# A two-helix minibinder against a Streptomycetaceae SMI1/KNR4 protein

A leucine on a strand, with acidic side chains close by, lay at the center of the modelled binding site on this SMI1/KNR4 family protein from Streptomycetaceae. The starting binder, a 64-residue miniprotein, met it with both helices, while a short N-terminal loop reached toward a cysteine-rich stretch of the target.

Target sequence: MAVQLRDVDDDLLDRIIELADLPWSYRAFEDAFVRNGWHHVGAGGEPVIGWLDAWPIGGHWLELGEYPGCGDDTDAVCDHPECRTDCSIVLPFAYVTEGEIPEGWDADGGVDAYEAAWDRMARRLSARLGAPEPPGPDTEVSEFASRSVVWSRGEAWVVLLDGDDPFSYGPWRRAGIEVRPRSDGGEA

Starting binder: HHRTDKEKAKYYIKKIEEKIEEIIDVLENQEDIEKAKEEIEALIFRINFVLFELKKLLIKMAKQ

Here is the predicted structure of the unmutated complex.
Amino acid sequence: MAVQLRDVDDDLLDRIIELADLPWSYRAFEDAFVRNGWHHVGAGGEPVIGWLDAWPIGGHWLELGEYPGCGDDTDAVCDHPECRTDCSIVLPFAYVTEGEIPEGWDADGGVDAYEAAWDRMARRLSARLGAPEPPGPDTEVSEFASRSVVWSRGEAWVVLLDGDDPFSYGPWRRAGIEVRPRSDGGEA
Amino acid sequence: HHRTDKEKAKYYIKKIEEKIEEIIDVLENQEDIEKAKEEIEALIFRINFVLFELKKLLIKMAKQ
């Protein structure tokens, strides 16, 4: 099996985790992306962030789900649990495939390198966030994940996930760090 | 301005349609076949992502 690792340095990891502290409004996330340099500049000088897409950030990319917030009000914090459940930001850091080997992937690394990257990230997240939440129905927050480890931080879940890569044409699997809002009903 | 799940699903479909139009534009305007292949493959990957998000939304709707 071929593997690709996208090393996540401590600064990037901290910046991703800090998203969990934000109010879930479009303005708060836009401001954070601008501060981090994760935006493009539009024709009028405005920041541009491509929600519901792949979004490059230096040597990495983000899987951006639905934009944060409710409807058209960029300053509003959405308090509707059903509306918030569609929001997600994922930083993938490891890929594995049994299929055709993409350019630049390590044909010899295999699943062992992928699992080592998962274990190392779990330790790095635990060091920052403490003990993860116990597994249960209230912490199954990432659909289509084959496995996940979940931490509560601020108004968000921080999730270490493994599952099908949404962008590949075929059998890529990836591990990533997801930040998504907690629903008000997310507590037991 | 809270969008219903049906309104969100229609918006996701519109995003896919926009990327399909970009594929058509590449086919019409990009003369370098290898660059056209790379650009279209990237657009297909981005369409796949929106389809993945649409599937999550449809599963959510079916539970209600």

All structures and changes in binding described here came from a computational model's assessment of each variant, and none was measured. Mutated positions always belong to the binder.

## Helix 2 and the target's acidic surface

The first variant changed K to R at position 63, near the end of helix 2, where the lysine had no steady target contact. The mutation was predicted to be neutral and was not kept. The arginine formed a salt bridge with target E143, but an ion pair at a helix end may be too exposed and mobile to add much.

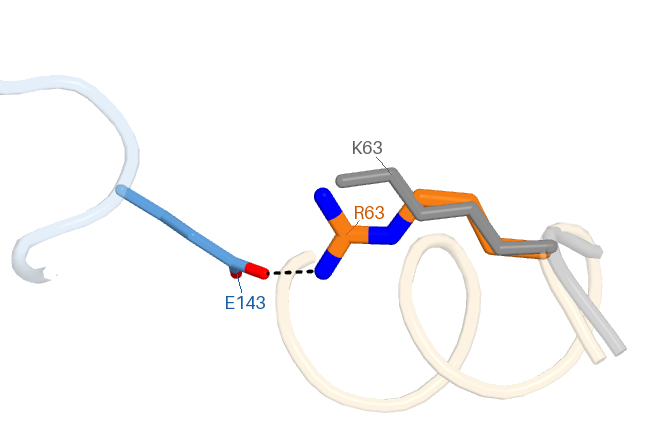
K to R at position 63 beside target E143, with the old side chain in gray, the new one in orange and the target residue in blue. These views use one predicted model apiece and draw its polar contacts as dashes; the text counts only contacts that most of the models share.

Next came E to Y at position 53, where the glutamate had rested against target L52. This variant outperformed the start in silico and became the best design so far. The tyrosine touched target L52, G65 and D86, and binder K8 and K15 gained hydrogen bonds to the target backbone. An aromatic ring probably covered the leucine better, while also removing a negative charge from an acidic neighborhood.

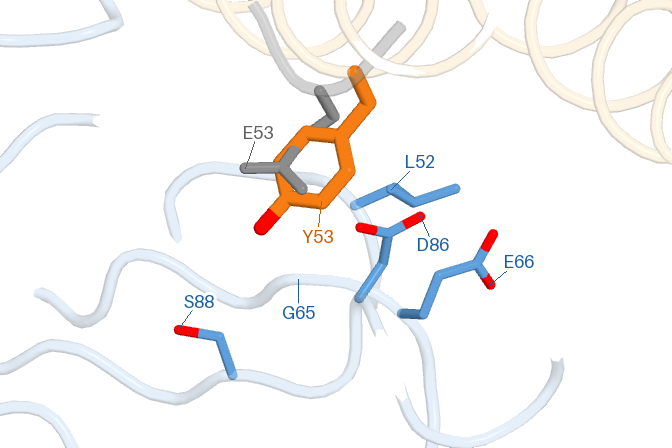
E to Y at position 53, with target L52, G65 and D86.

## The N-terminal side, around target E66

In the binder's loop, R3 formed a salt bridge with target E66 and lay against Y67. Changing R to K at position 3 was predicted to be strongly deleterious, so the arginine stayed. Lysine preserved the salt bridge but lost the Y67 contact, and binder H2 lost its contact with target C70. In this sequence background, the loop apparently depended on packing as well as charge.

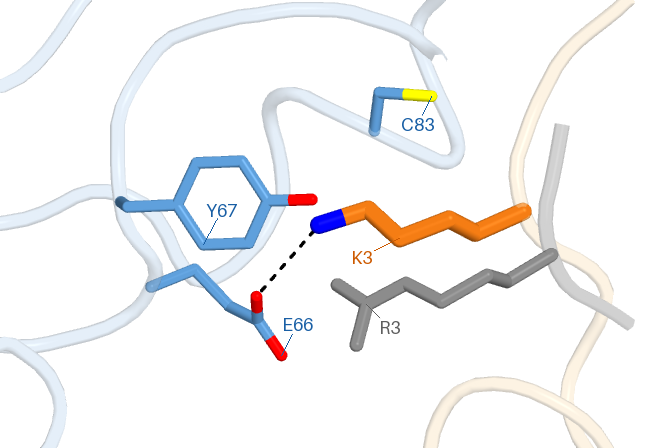
R to K at position 3, with target E66, Y67 and C83.

On helix 1, Y to R at position 11 replaced a ring that had leaned on target L52. By the model, this variant was more likely to bind, and it was carried forward. The arginine paired with target E66. Nearby, binder R3 gained hydrogen bonds to the backbone of target Y67 and G69, and binder H2 reached target C78. The added positive charge plausibly suited this acidic patch and helped seat the loop.

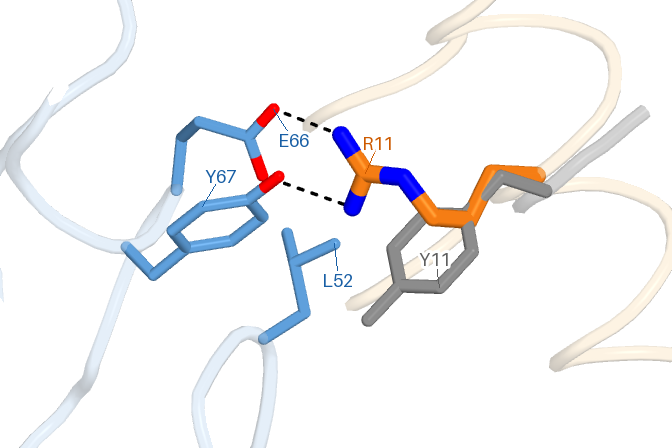
Y to R at position 11, with target L52, E66 and Y67.

## Along the two helices

One variant combined R to E at position 11 with F to I at position 49. R11 had paired with target E66, and F49 had nestled among target L52, D53, E63, L64, P166 and F167. The pair underperformed badly in silico and was dropped. The model could not place the binder reliably, leaving no new contacts to interpret. Charge repulsion and a poorly filled pocket were both plausible causes, and they could not be separated.

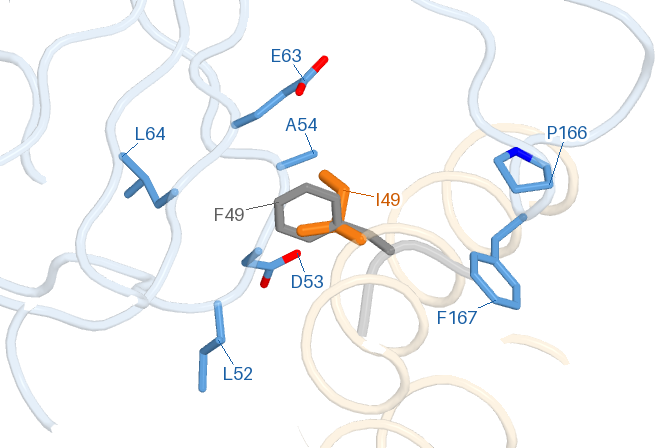
F to I at position 49, with target L52, D53, E63, L64, P166 and F167.

The mutation I to Y at position 59 altered a side chain that touched target F144. Predicted binding was essentially unchanged, and the isoleucine was retained. The tyrosine found no steady partner, while binder K55 gained a hydrogen bond to target Y169. Either the lost contact mattered little or the new bond offset it.

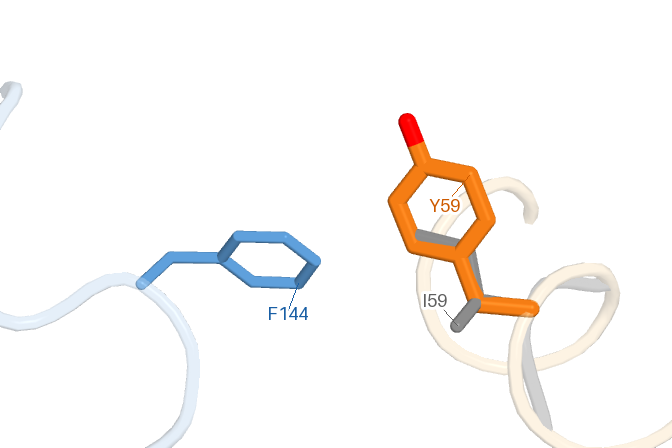
I to Y at position 59, with target F144.

Two neighbors then changed together, R to L at position 11 and Y to K at position 12. The arginine had bridged to target E66, and the tyrosine had lain against target L52 and E66. The model rated this variant far less likely to bind, and it was discarded. L11 made no steady contact, while K12 touched target L52 and paired with E66. Binder R3 lost its own bridge to that glutamate, suggesting that moving the positive charge along the helix had disturbed the surrounding network.

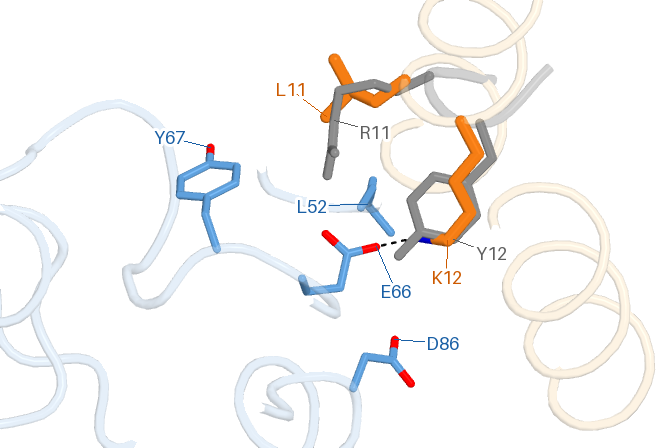
R to L at position 11 and Y to K at position 12, with target L52, E66, Y67 and D86.

With Y to K at position 53, the ring covering target L52, G65 and D86 gave way to a flexible, positive side chain. The mutation was predicted to be deleterious and was not adopted. Despite the acids nearby, lysine held no steady contact. Since tyrosine had outperformed residues of both charges, this position probably rewarded surface coverage more than electrostatics.

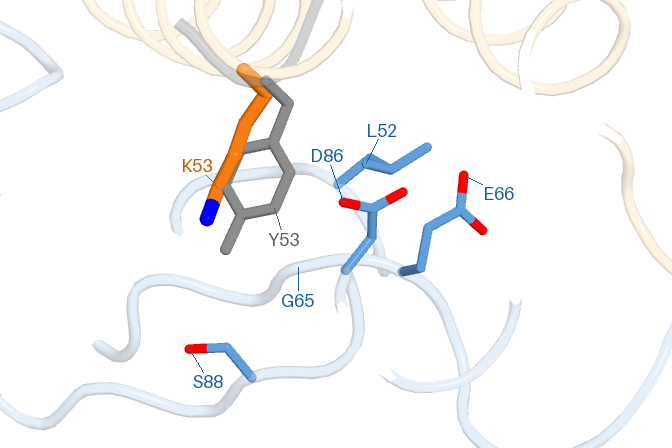
Y to K at position 53, with target L52, G65 and D86.

## The cysteine-rich stretch and the acids beside target L52

Binder H2 sat among target C70, C78, H80 and C83. A variant with H to S at position 2 underperformed the best design so far in silico and was set aside. Serine touched only target H80, and binder R3 lost its hydrogen bond to the backbone of target C83. Serine was probably too small to span the surface that the imidazole ring had covered.

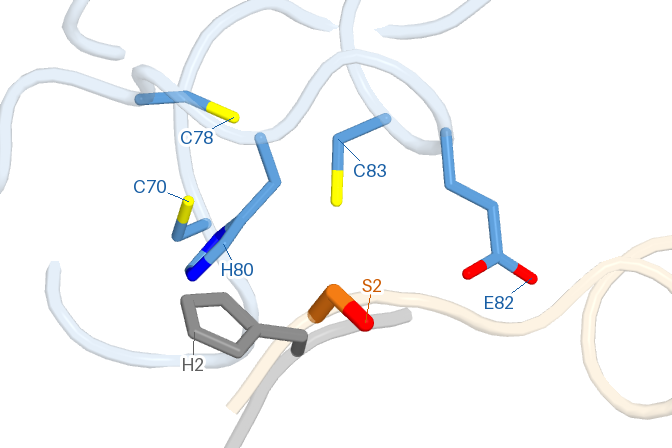
H to S at position 2, with target C70, C78, H80 and C83.

Y to K at position 12 was then tried alone, again removing the ring from target L52 and E66. By the model it was less likely to bind, so the tyrosine remained. Lysine still touched target L52 and bridged to E66 and D86, but binder K8 lost its bridge to target D86, and binder Y53 came away from target L52. The new ion pairs seemed to come at the expense of existing contacts. The drop was smaller than when position 11 also became leucine, implying that losing R11 had carried its own cost.

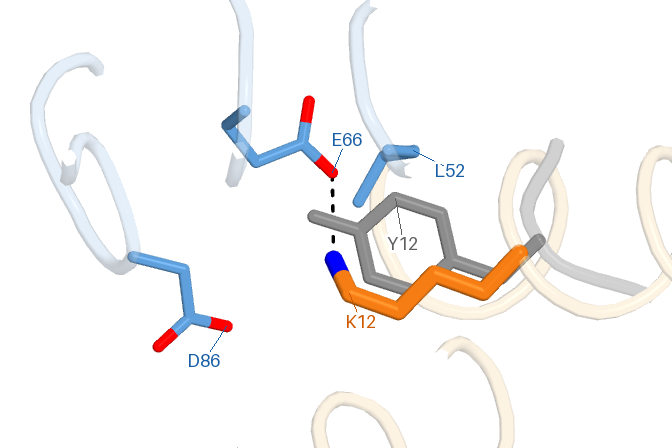
Y to K at position 12, with target L52, E66 and D86.

On helix 2, R to L at position 46 accompanied V to L at position 50. R46 had formed a salt bridge with target D53, while V50 only grazed target L52. The combination was predicted to be strongly deleterious and was rejected. No dependable bound arrangement emerged. Loss of the ion pair, crowding from a larger residue at position 50, or both could have been responsible.

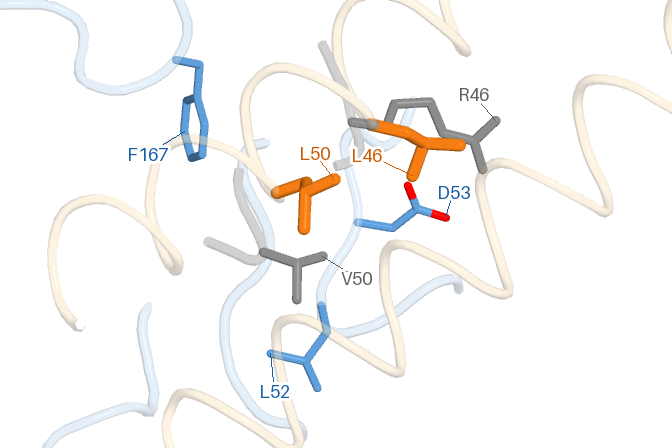
R to L at position 46 and V to L at position 50, with target L52, D53 and F167.

The next mutation was R to M at position 3. By now the arginine paired with target E66 and hydrogen-bonded to the backbone of target Y67, G69 and C83. The variant underperformed in silico and was not kept. Methionine merely brushed target C83, and binder D5 lost its contacts with target E82. Although long, methionine lacks a charge and side-chain hydrogen-bond donors, which likely left the loop less well anchored.

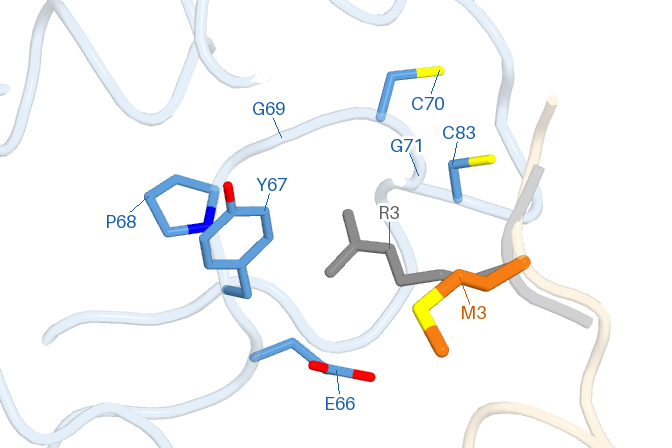
R to M at position 3, with target E66, Y67, G69 and C83.

Another variant joined R to K at position 11 with K to Q at position 55. R11 had paired with target E66, and K55 had made glancing contact with target F144. Predicted binding fell sharply, and neither mutation was retained. K11 kept the salt bridge and touched target L52, Q55 had no steady partner, and binder H2 and D5 lost contacts with target C78 and E82, respectively. A loosened N-terminus may have contributed, but neither mutation could be singled out.

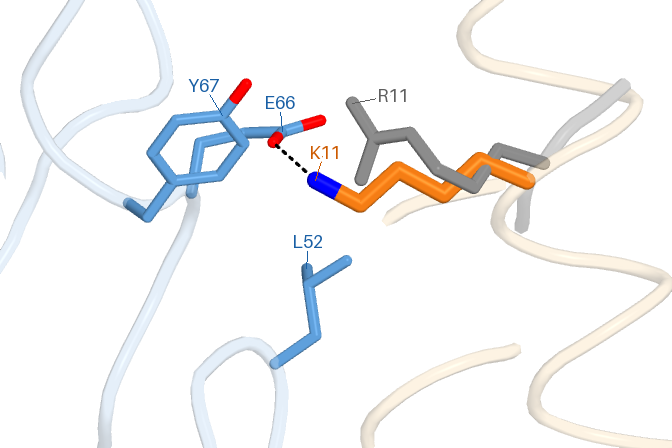
R to K at position 11, with target L52, E66 and Y67.

## The aromatic rim and the periphery

F to Y at position 52 added a hydroxyl to a ring resting on target F144 and P166. This was predicted to be deleterious, and phenylalanine stayed. Tyrosine touched the same residues, so the contacts did not explain the result. One possibility was the cost of partly burying a polar group without a partner.

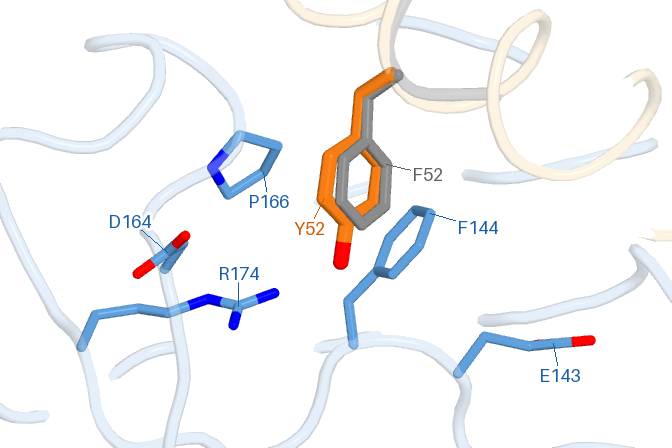
F to Y at position 52, with target F144 and P166.

R to K at position 3 then returned, alongside F to H at position 45. R3 had engaged target E66, Y67, G69 and C83, while F45 had touched target F167, S168 and W172. This variant outperformed the best design so far in silico, and both mutations were carried forward. K3 kept the salt bridge to target E66 and the hydrogen bonds to the Y67 and G69 backbone. H45 touched only target F167, and binder R11 gained contact with target Y67.

Lysine at position 3 had fared far worse earlier, before R11 was present. The new background may have let it seat differently, or H45 may have supplied the gain, but no variant tested the histidine alone.

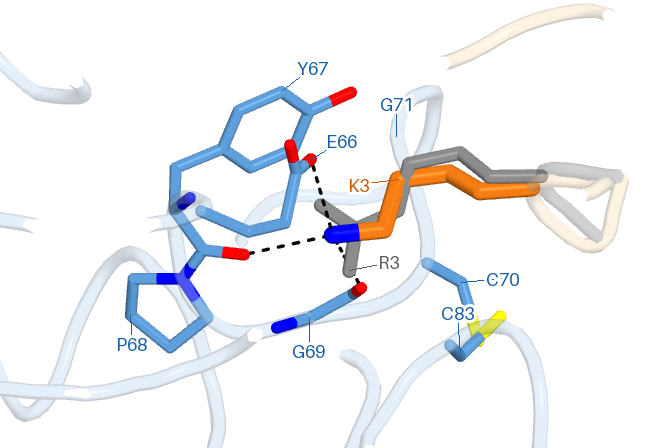
R to K at position 3, with target E66, Y67, G69 and C83.

E to D at position 21 shortened a helix 1 side chain that had no steady contact with the target. The model scored it as neutral, and the glutamate was left in place. Aspartate found no partner either, consistent with a conservative change away from the interface.

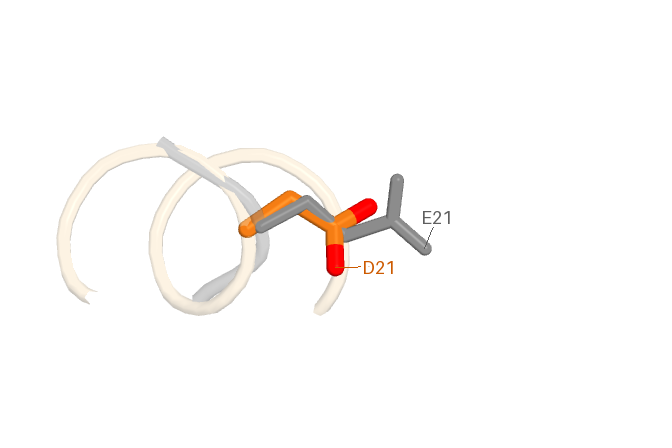
E to D at position 21, with no target residue near enough to be drawn.

## The whole interface

The best design overall carried R to K at position 3, Y to R at position 11, F to H at position 45 and E to Y at position 53. By the model, it was far more likely to bind than the start, and its interface was predicted with confidence.

Final binder: HHKTDKEKAKRYIKKIEEKIEEIIDVLENQEDIEKAKEEIEALIHRINFVLFYLKKLLIKMAKQ

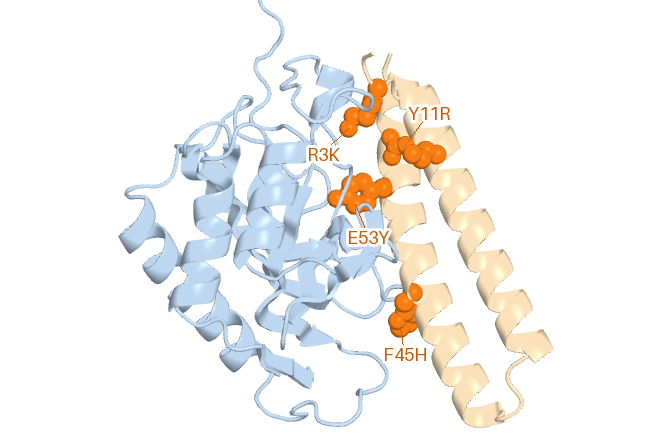
The final complex, with the target in pale blue, the binder in pale orange and the side chains that differ from the start as orange spheres.

The predictions favored aromatic coverage around target L52, supplied by binder Y12, F49 and Y53, with phenylalanine at position 52 against target F144 and P166. Around this core they favored positive side chains, at positions 3 and 11 for target E66 and at position 46 for target D53, although F49 and R46 were changed only in double mutants. Arginine was the preferred residue at position 11, whereas the choice between arginine and lysine at position 3 depended on the rest of the sequence. Histidine at position 2 suited the cysteine-rich stretch.

The predictions disfavored trading the tyrosines at positions 12 and 53 for lysine, shrinking position 2 to serine, putting uncharged methionine at position 3 and adding a hydroxyl at position 52. The mutations tried at positions 21, 59 and 63 made little difference. On this acidic target, added positive charge was favored where it came with a better-seated loop, and a new salt bridge alone was not enough.